Scientist: How can a small helical protein grip a site where an exposed loop offers mostly backbone and polar groups, flanked by positive charges and aromatic rings? The target is a bacterial phospholipid:diacylglycerol acyltransferase, or possibly one domain of it.

The target sequence is: MPISKSTNWGRKEKMITYTESLRGVSHYSLDGFCEGWQQPLTPLQLRSILKHSTYRILAMDTEHTRIVGIITALSDKIHWAFIPYLEVIPAYQKQGIGKRLMELMIEKTKGIVCIDLTCDTEMQAFYEQFGMVASHGMILRRYMDEK

The starting 94-residue minibinder is: SDEEEMDAIEEEIYPVLEEKNKEELKKGKSPGIVKKMAKAIFAYIDLEIRKIKNAKEMRELLEMVKGKTVKELMELALENAPEEKKEEYKKLIN

In silico complex, binder last:
Amino acid sequence: MPISKSTNWGRKEKMITYTESLRGVSHYSLDGFCEGWQQPLTPLQLRSILKHSTYRILAMDTEHTRIVGIITALSDKIHWAFIPYLEVIPAYQKQGIGKRLMELMIEKTKGIVCIDLTCDTEMQAFYEQFGMVASHGMILRRYMDEK
Amino acid sequence: SDEEEMDAIEEEIYPVLEEKNKEELKKGKSPGIVKKMAKAIFAYIDLEIRKIKNAKEMRELLEMVKGKTVKELMELALENAPEEKKEEYKKLIN
Repeated sequence: MPISKSTNWGRKEKMITYTESLRGVSHYSLDGFCEGWQQPLTPLQLRSILKHSTYRILAMDTEHTRIVGIITALSDKIHWAFIPYLEVIPAYQKQGIGKRLMELMIEKTKGIVCIDLTCDTEMQAFYEQFGMVASHGMILRRYMDEK
Repeated sequence: SDEEEMDAIEEEIYPVLEEKNKEELKKGKSPGIVKKMAKAIFAYIDLEIRKIKNAKEMRELLEMVKGKTVKELMELALENAPEEKKEEYKKLIN
């Protein structure tokens, strides 16, 4: 349901647009993502990941001067899709952007049989709102075995 | 297609800009200053790319980038900067 926008006189709401294109998205525009991760990606690595992912959606603020959110999916386009990245930079969190990115990716992957991801425990309730269910998986994280 | 050609040309622009950054470092400019200038120039170029409608215009942008110095590109970034960035960019040009 679209949220009623506005009777907030004197406050300018940020306009967030969504694009699947990397047109005009240099690695310098991706600064600020992956902060606090155990294995942070450089902006250049992140751009390469966005480029080579099967699907990507970027959230951009009103001036189109700033990328504020990303989601990617890896897929065979028939049976499986996996969503390894969903991130909204801290200043833009809790404004519905992550939910919107997820909704758009679910629509983009419509017709694919299985949509999977992994997430931290505190994020499970977020993903359950899209009809996803917790399950079991096997993970290998190369950085967990460094000794 | 024209979209595929535009994408390919855009991918040529980024290495040209990065090579100019390397040349500034070889001239002895502070790495911190070069990084700030690069960020400003890429922000300007990203905005210009988003305005482009066809491969011909994208090629014209590539040739402009090739033909301009870092100082000239930084001056363009300053002219097109948000008001809150203008003073910072002026300091970088000096």

Colleague: All structures and binding effects here come from computation rather than measurement. The binder's first two helices meet the target's R23–S26 loop and neighbouring H27 and Y28. Every substitution is in the binder.

Scientist: On helix 1, E3 pairs with target R23. On helix 2, D46 hydrogen-bonds to target S26, and I49 rests against target R23 and G24. Do E3→D, D46→T and I49→T together favour or disfavour binding?

Colleague: They strongly disfavour predicted binding, leaving no reliable complex. The threonines may fit the loop poorly, but the substitutions cannot be judged separately.

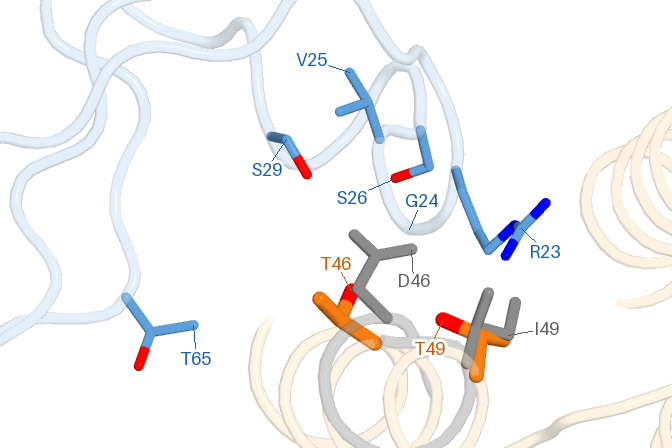
D46→T and I49→T near target R23, G24 and S26, with old side chains gray, new ones orange and target residues blue. These views use one predicted model apiece and draw its polar contacts as dashes; the description keeps to bonds found in a majority of the models.

Scientist: R50 hydrogen-bonds to the target's G24 backbone and touches its M60. Is R50→M, with I49→S next door, tolerated?

Colleague: No, predicted affinity falls sharply and the docking becomes uncertain. Methionine cannot donate that bond, and serine offers less nonpolar cover; either could matter.

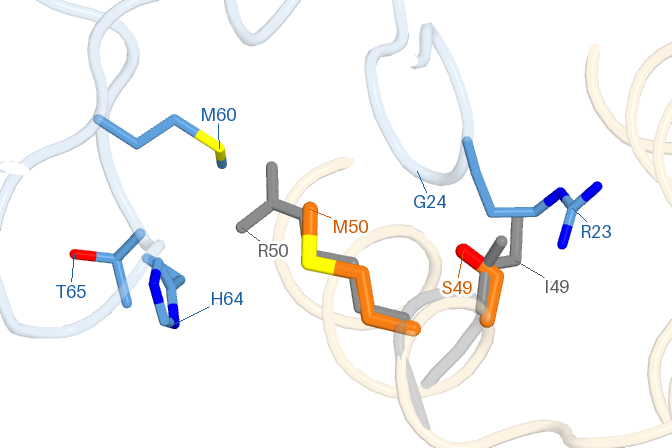
R50→M and I49→S, overlaid on the earlier pose, near target R23, G24 and M60.

Scientist: E10, on helix 1, pairs with target R23 and bonds to the G24 backbone. Can an E3→D, E10→D mutant out-bind the running best?

Colleague: No, it is predicted to tie, so the start stays. D3 retains its R23 contacts, while D10 keeps the backbone bond and switches its salt bridge to target R47. Shorter acids apparently suffice.

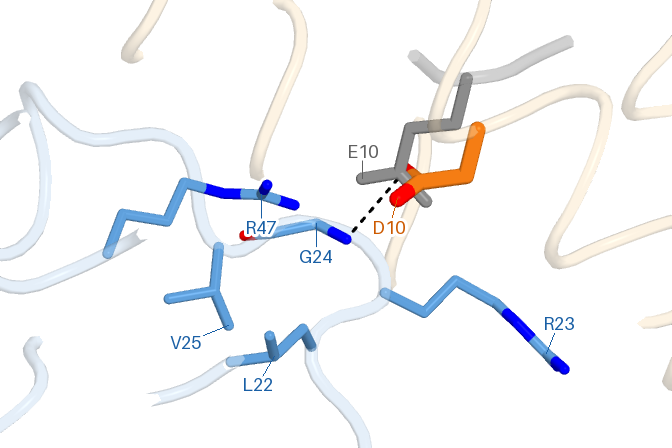
E10→D near target R23, G24 and R47.

Scientist: On helix 2, F42 lies across target S26, H27 and Y28, and L47 touches target T65. Are F42→N and L47→D beneficial, alongside A77→V away from the interface?

Colleague: No, they are detrimental in the model. N42 reaches only Y28, and D47 scarcely meets T65. Binder E18 and N21 gain hydrogen bonds to Y28, which apparently cannot replace the nonpolar contact.

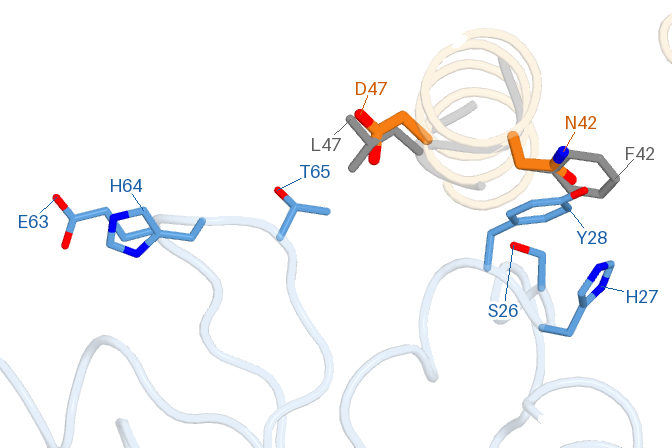
F42→N and L47→D near target S26, H27, Y28 and T65.

Scientist: If E3→R, F42→Y and D46→S were made, at the contacts with target R23, Y28 and S26 respectively, would binding suffer?

Colleague: Yes, predicted binding suffers. Y42 preserves the ring's contacts, but R3 loses the salt bridge, and S46 bonds to the target's G24 backbone instead of S26. Charge repulsion at R23 may contribute.

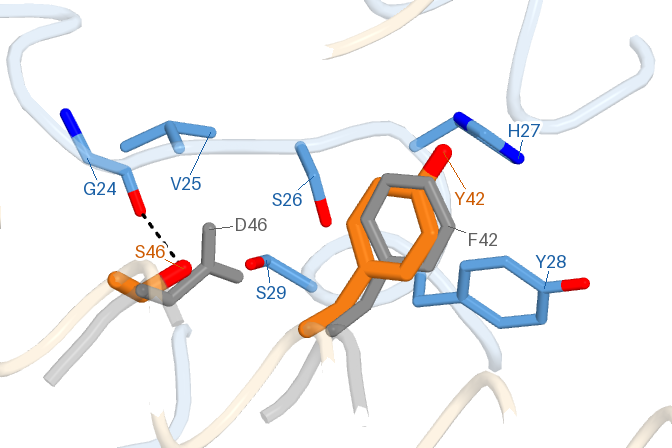
F42→Y and D46→S near target G24, S26, H27 and Y28.

Scientist: A38, on helix 2, touches target Y28, while R50 bonds to the loop backbone. How do A38→I and R50→Y affect binding?

Colleague: They heavily disfavour it in the prediction, with no dependable placement. Isoleucine might crowd Y28, or tyrosine might miss the backbone bond.

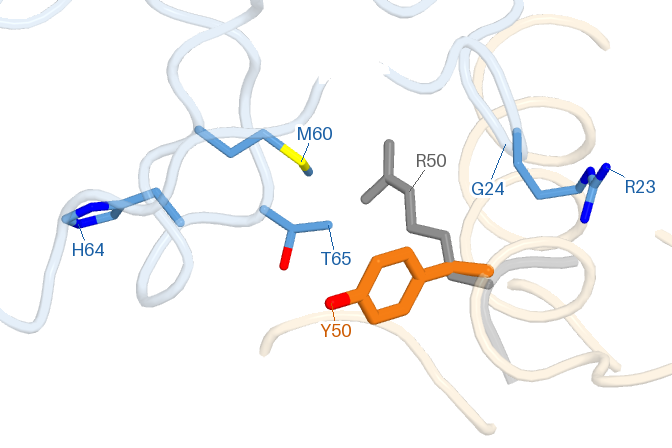
R50→Y near target R23, G24 and M60.

Scientist: Are E10→T, A38→S and F42→E tolerated, changing the acid at target R23 and two contacts with Y28?

Colleague: No, predicted affinity is lost. S38 hydrogen-bonds to Y28, but T10 gives up its salt bridge and backbone bond, and E42 misses target H27. Those losses probably outweigh the gain.

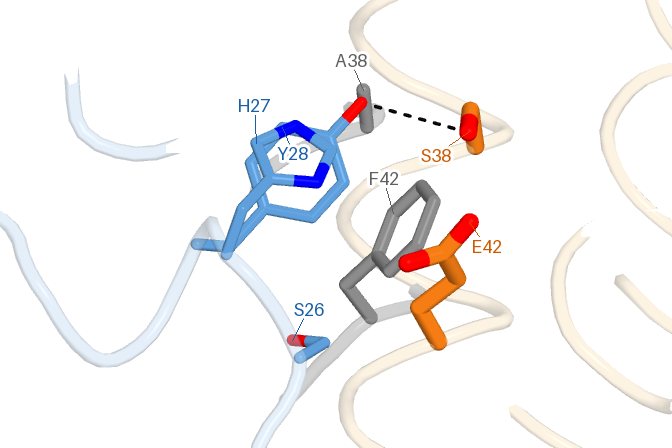
F42→E and A38→S near target S26, H27 and Y28.

Scientist: M37 has no steady target contact, while D46 bonds to target S26's side chain and backbone. Can M37→L with D46→N out-bind the running best?

Colleague: Yes, it is predicted to, and becomes the running best. N46 hydrogen-bonds to target S26 and S29, while L37 stays off the interface. An amide both donates and accepts bonds, which may suit these serines, though L37 could help indirectly.

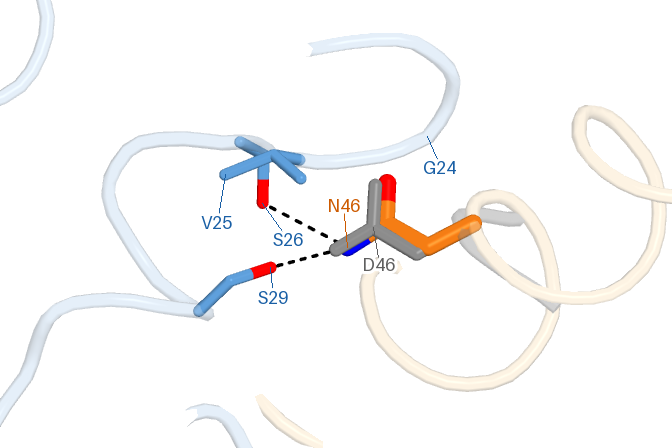
D46→N near target G24, S26 and S29.

Scientist: On helix 1, Y14 lies against target S26 and R47, and E18 hydrogen-bonds to target H27. Are Y14→S and E18→M beneficial?

Colleague: No, the prediction worsens. S14 only grazes H27, and M18 touches target H27 and L44 without a hydrogen bond. Losing the ring or that bond could explain it.

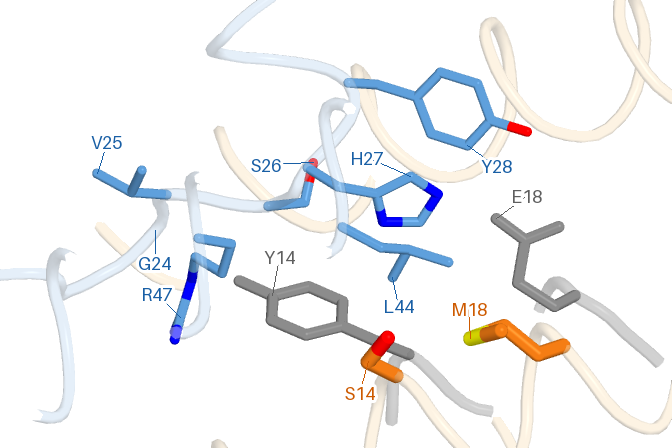
E18→M and Y14→S near target S26, H27, L44 and R47.

Scientist: Would binding suffer with F42→H at the target's H27–Y28 patch and the reversion N46→D at its serines?

Colleague: Yes, severely, by prediction. H42 touches only Y28, D46 lacks the S29 bond, and binder E18 loses H27. The start also had D46, so the size of the drop casts suspicion on the smaller, more polar ring.

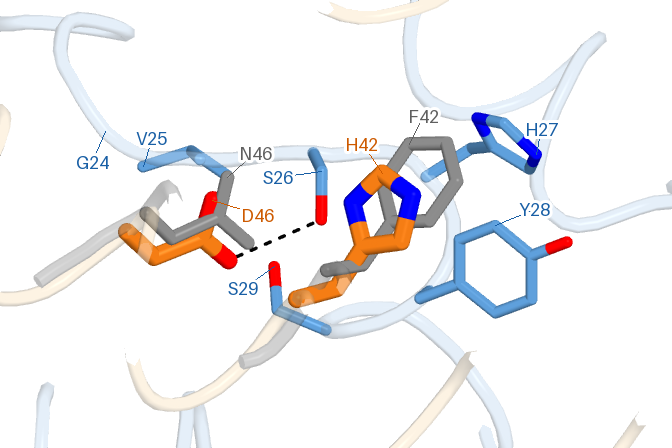
N46→D and F42→H near target S26, H27, Y28 and S29.

Scientist: Along helix 1, E18 bonds to target H27, N21 brushes target Y28, and L25 has no steady contact. Do E18→D, N21→L and L25→V favour or disfavour binding?

Colleague: They favour predicted binding, and all carry forward. D18 keeps the H27 bond, while L21 and V25 make no lasting contact. The contacts do not explain the gain.

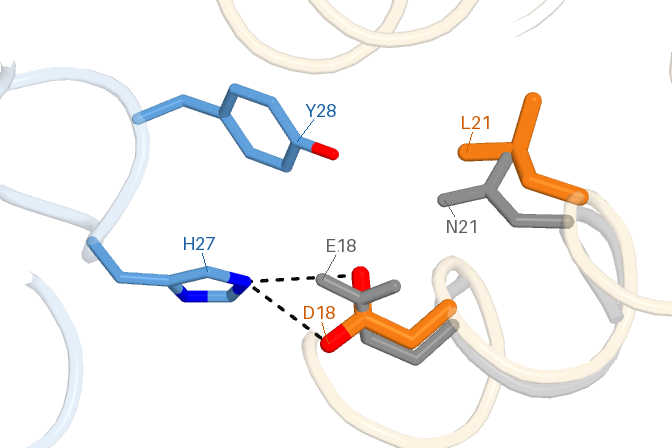
E18→D and N21→L near target H27 and Y28.

Scientist: N46 bonds to the target's serines, and R50 to its G24 backbone. Are N46→S and R50→K tolerated?

Colleague: Yes, with predicted affinity about unchanged, so the running best stands. K50 still touches G24, and S46 now supplies the backbone bond, perhaps compensating. This suggests S46 need not be what hurt its earlier mutant.

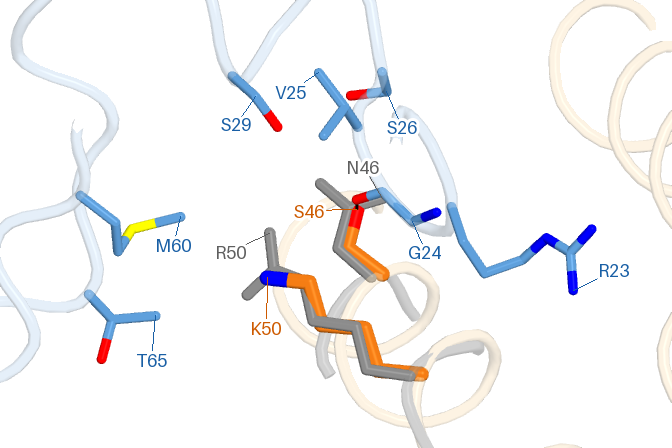
R50→K and N46→S near target G24, S26 and S29.

Scientist: E3 and E10 pair with target R23, and A38 meets target Y28. Can E3→R, E10→Q and A38→D out-bind the running best?

Colleague: No, the mutant is predicted to fall far short. Q10 bonds to the target's L22 and G24 backbone, and D38 to Y28, but both salt bridges vanish, as does binder D18's bond to H27. Hydrogen bonds seem a poor substitute for charge pairing here.

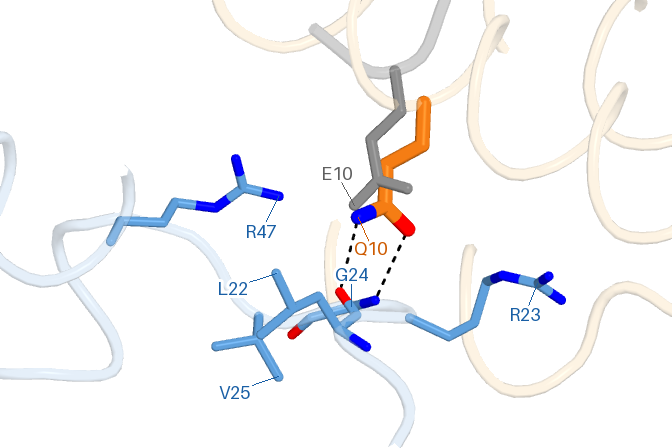
E10→Q near target L22, R23 and G24.

Scientist: Y14 and F42 both adjoin target S26. Can Y14→K with F42→L be regarded as beneficial?

Colleague: No, it is highly detrimental in the model, which finds no convincing complex. Both flat rings are gone, and lysine may repel target R47.

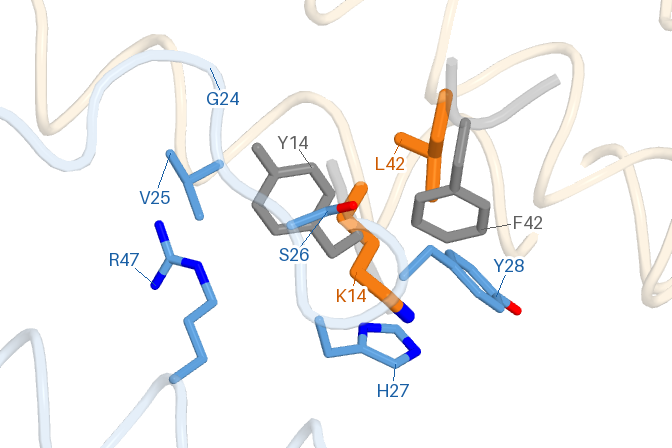
F42→L and Y14→K near target S26, H27, Y28 and R47.

Scientist: On helix 1, D7 forms a salt bridge with target R23, while P15 has no steady contact. Would binding suffer with D7→T and P15→Q?

Colleague: No, predicted binding actually improves, making this the running best. T7 hydrogen-bonds to R23, Q15 stays clear, and binder Y14 gains contact with target V25. Removing proline may regularise the helix, though neither substitution is isolated.

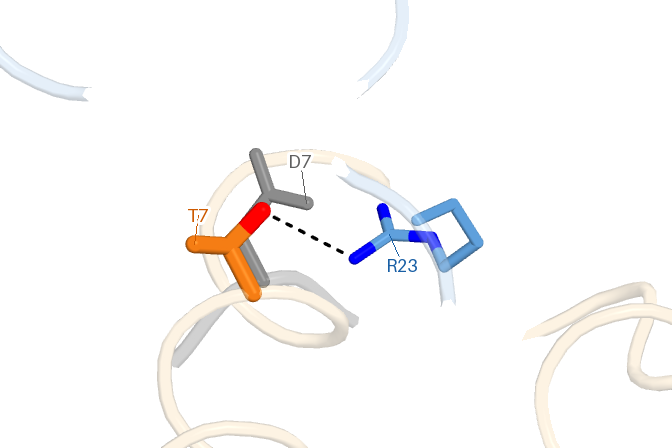
D7→T beside target R23.

Scientist: E3 pairs with target R23, and E10 now with both R23 and R47. Which way do E3→L and E10→R shift binding?

Colleague: Sharply downward in the prediction, with no trustworthy docking. Removing both acids and placing arginine between target arginines probably turns attraction into repulsion.

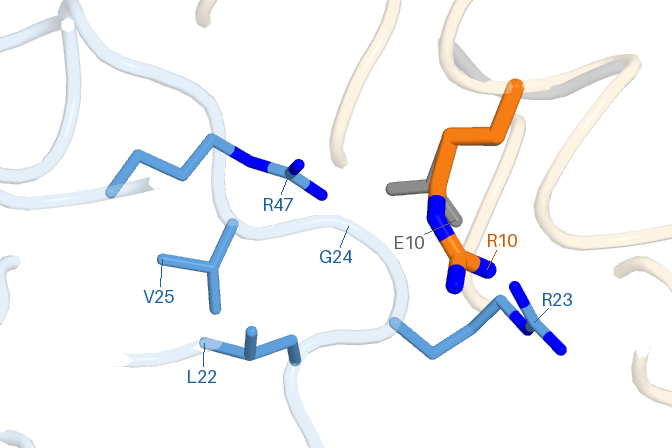
E10→R, overlaid on the earlier pose, near target R23, G24 and R47.

Scientist: Are E3→L, L47→F and I49→D tolerated, at the contacts with target R23, T65 and the R23–G24 stretch respectively?

Colleague: No, predicted affinity drops steeply, and the binding mode is unresolved. The lost salt bridge, extra bulk or a charge against the loop could each contribute.

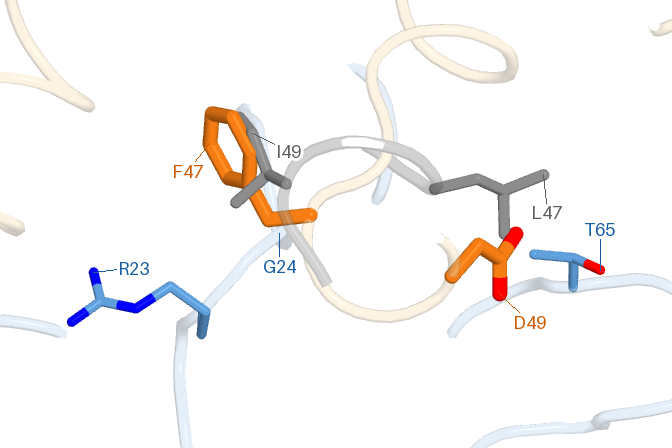
I49→D and L47→F, overlaid on the earlier pose, near target R23, G24 and T65.

Scientist: Which design is best overall?

Colleague: The one combining D7→T, P15→Q, E18→D, N21→L, L25→V, M37→L and D46→N, predicted to bind far better than the start, with a confidently modelled interface: SDEEEMTAIEEEIYQVLDEKLKEEVKKGKSPGIVKKLAKAIFAYINLEIRKIKNAKEMRELLEMVKGKTVKELMELALENAPEEKKEEYKKLIN

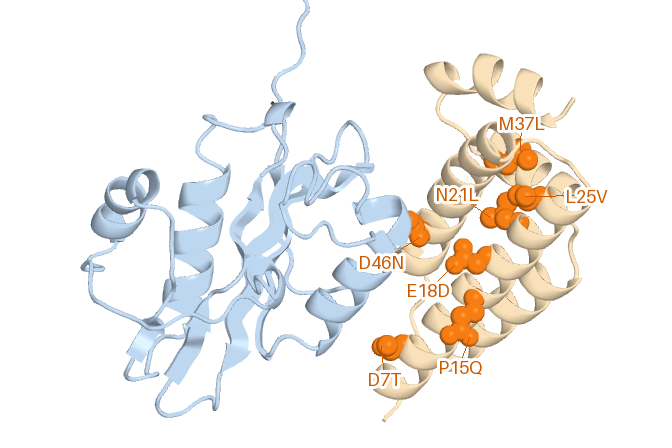
The final complex, with the target pale blue, the binder pale orange and changed side chains as orange spheres.

Scientist: What does this target want from a binder?

Colleague: The predictions favour acids at binder positions 3 and 10 for the target's arginines, while threonine serves at 7. E11 keeps its pairing with target R47 and K51, though it is never varied. They favour Y14 and F42 around target S26, a hydrogen-bonding acid at 18 for H27, and small A38 against Y28. The loop appears to suit asparagine at 46, nonpolar I49 and a basic residue at 50, with L47 beside target T65.

They disfavour positive charge facing R23, losing the large rings, and polar replacements at 49. Since substitutions always come in groups, each single-position preference remains an inference.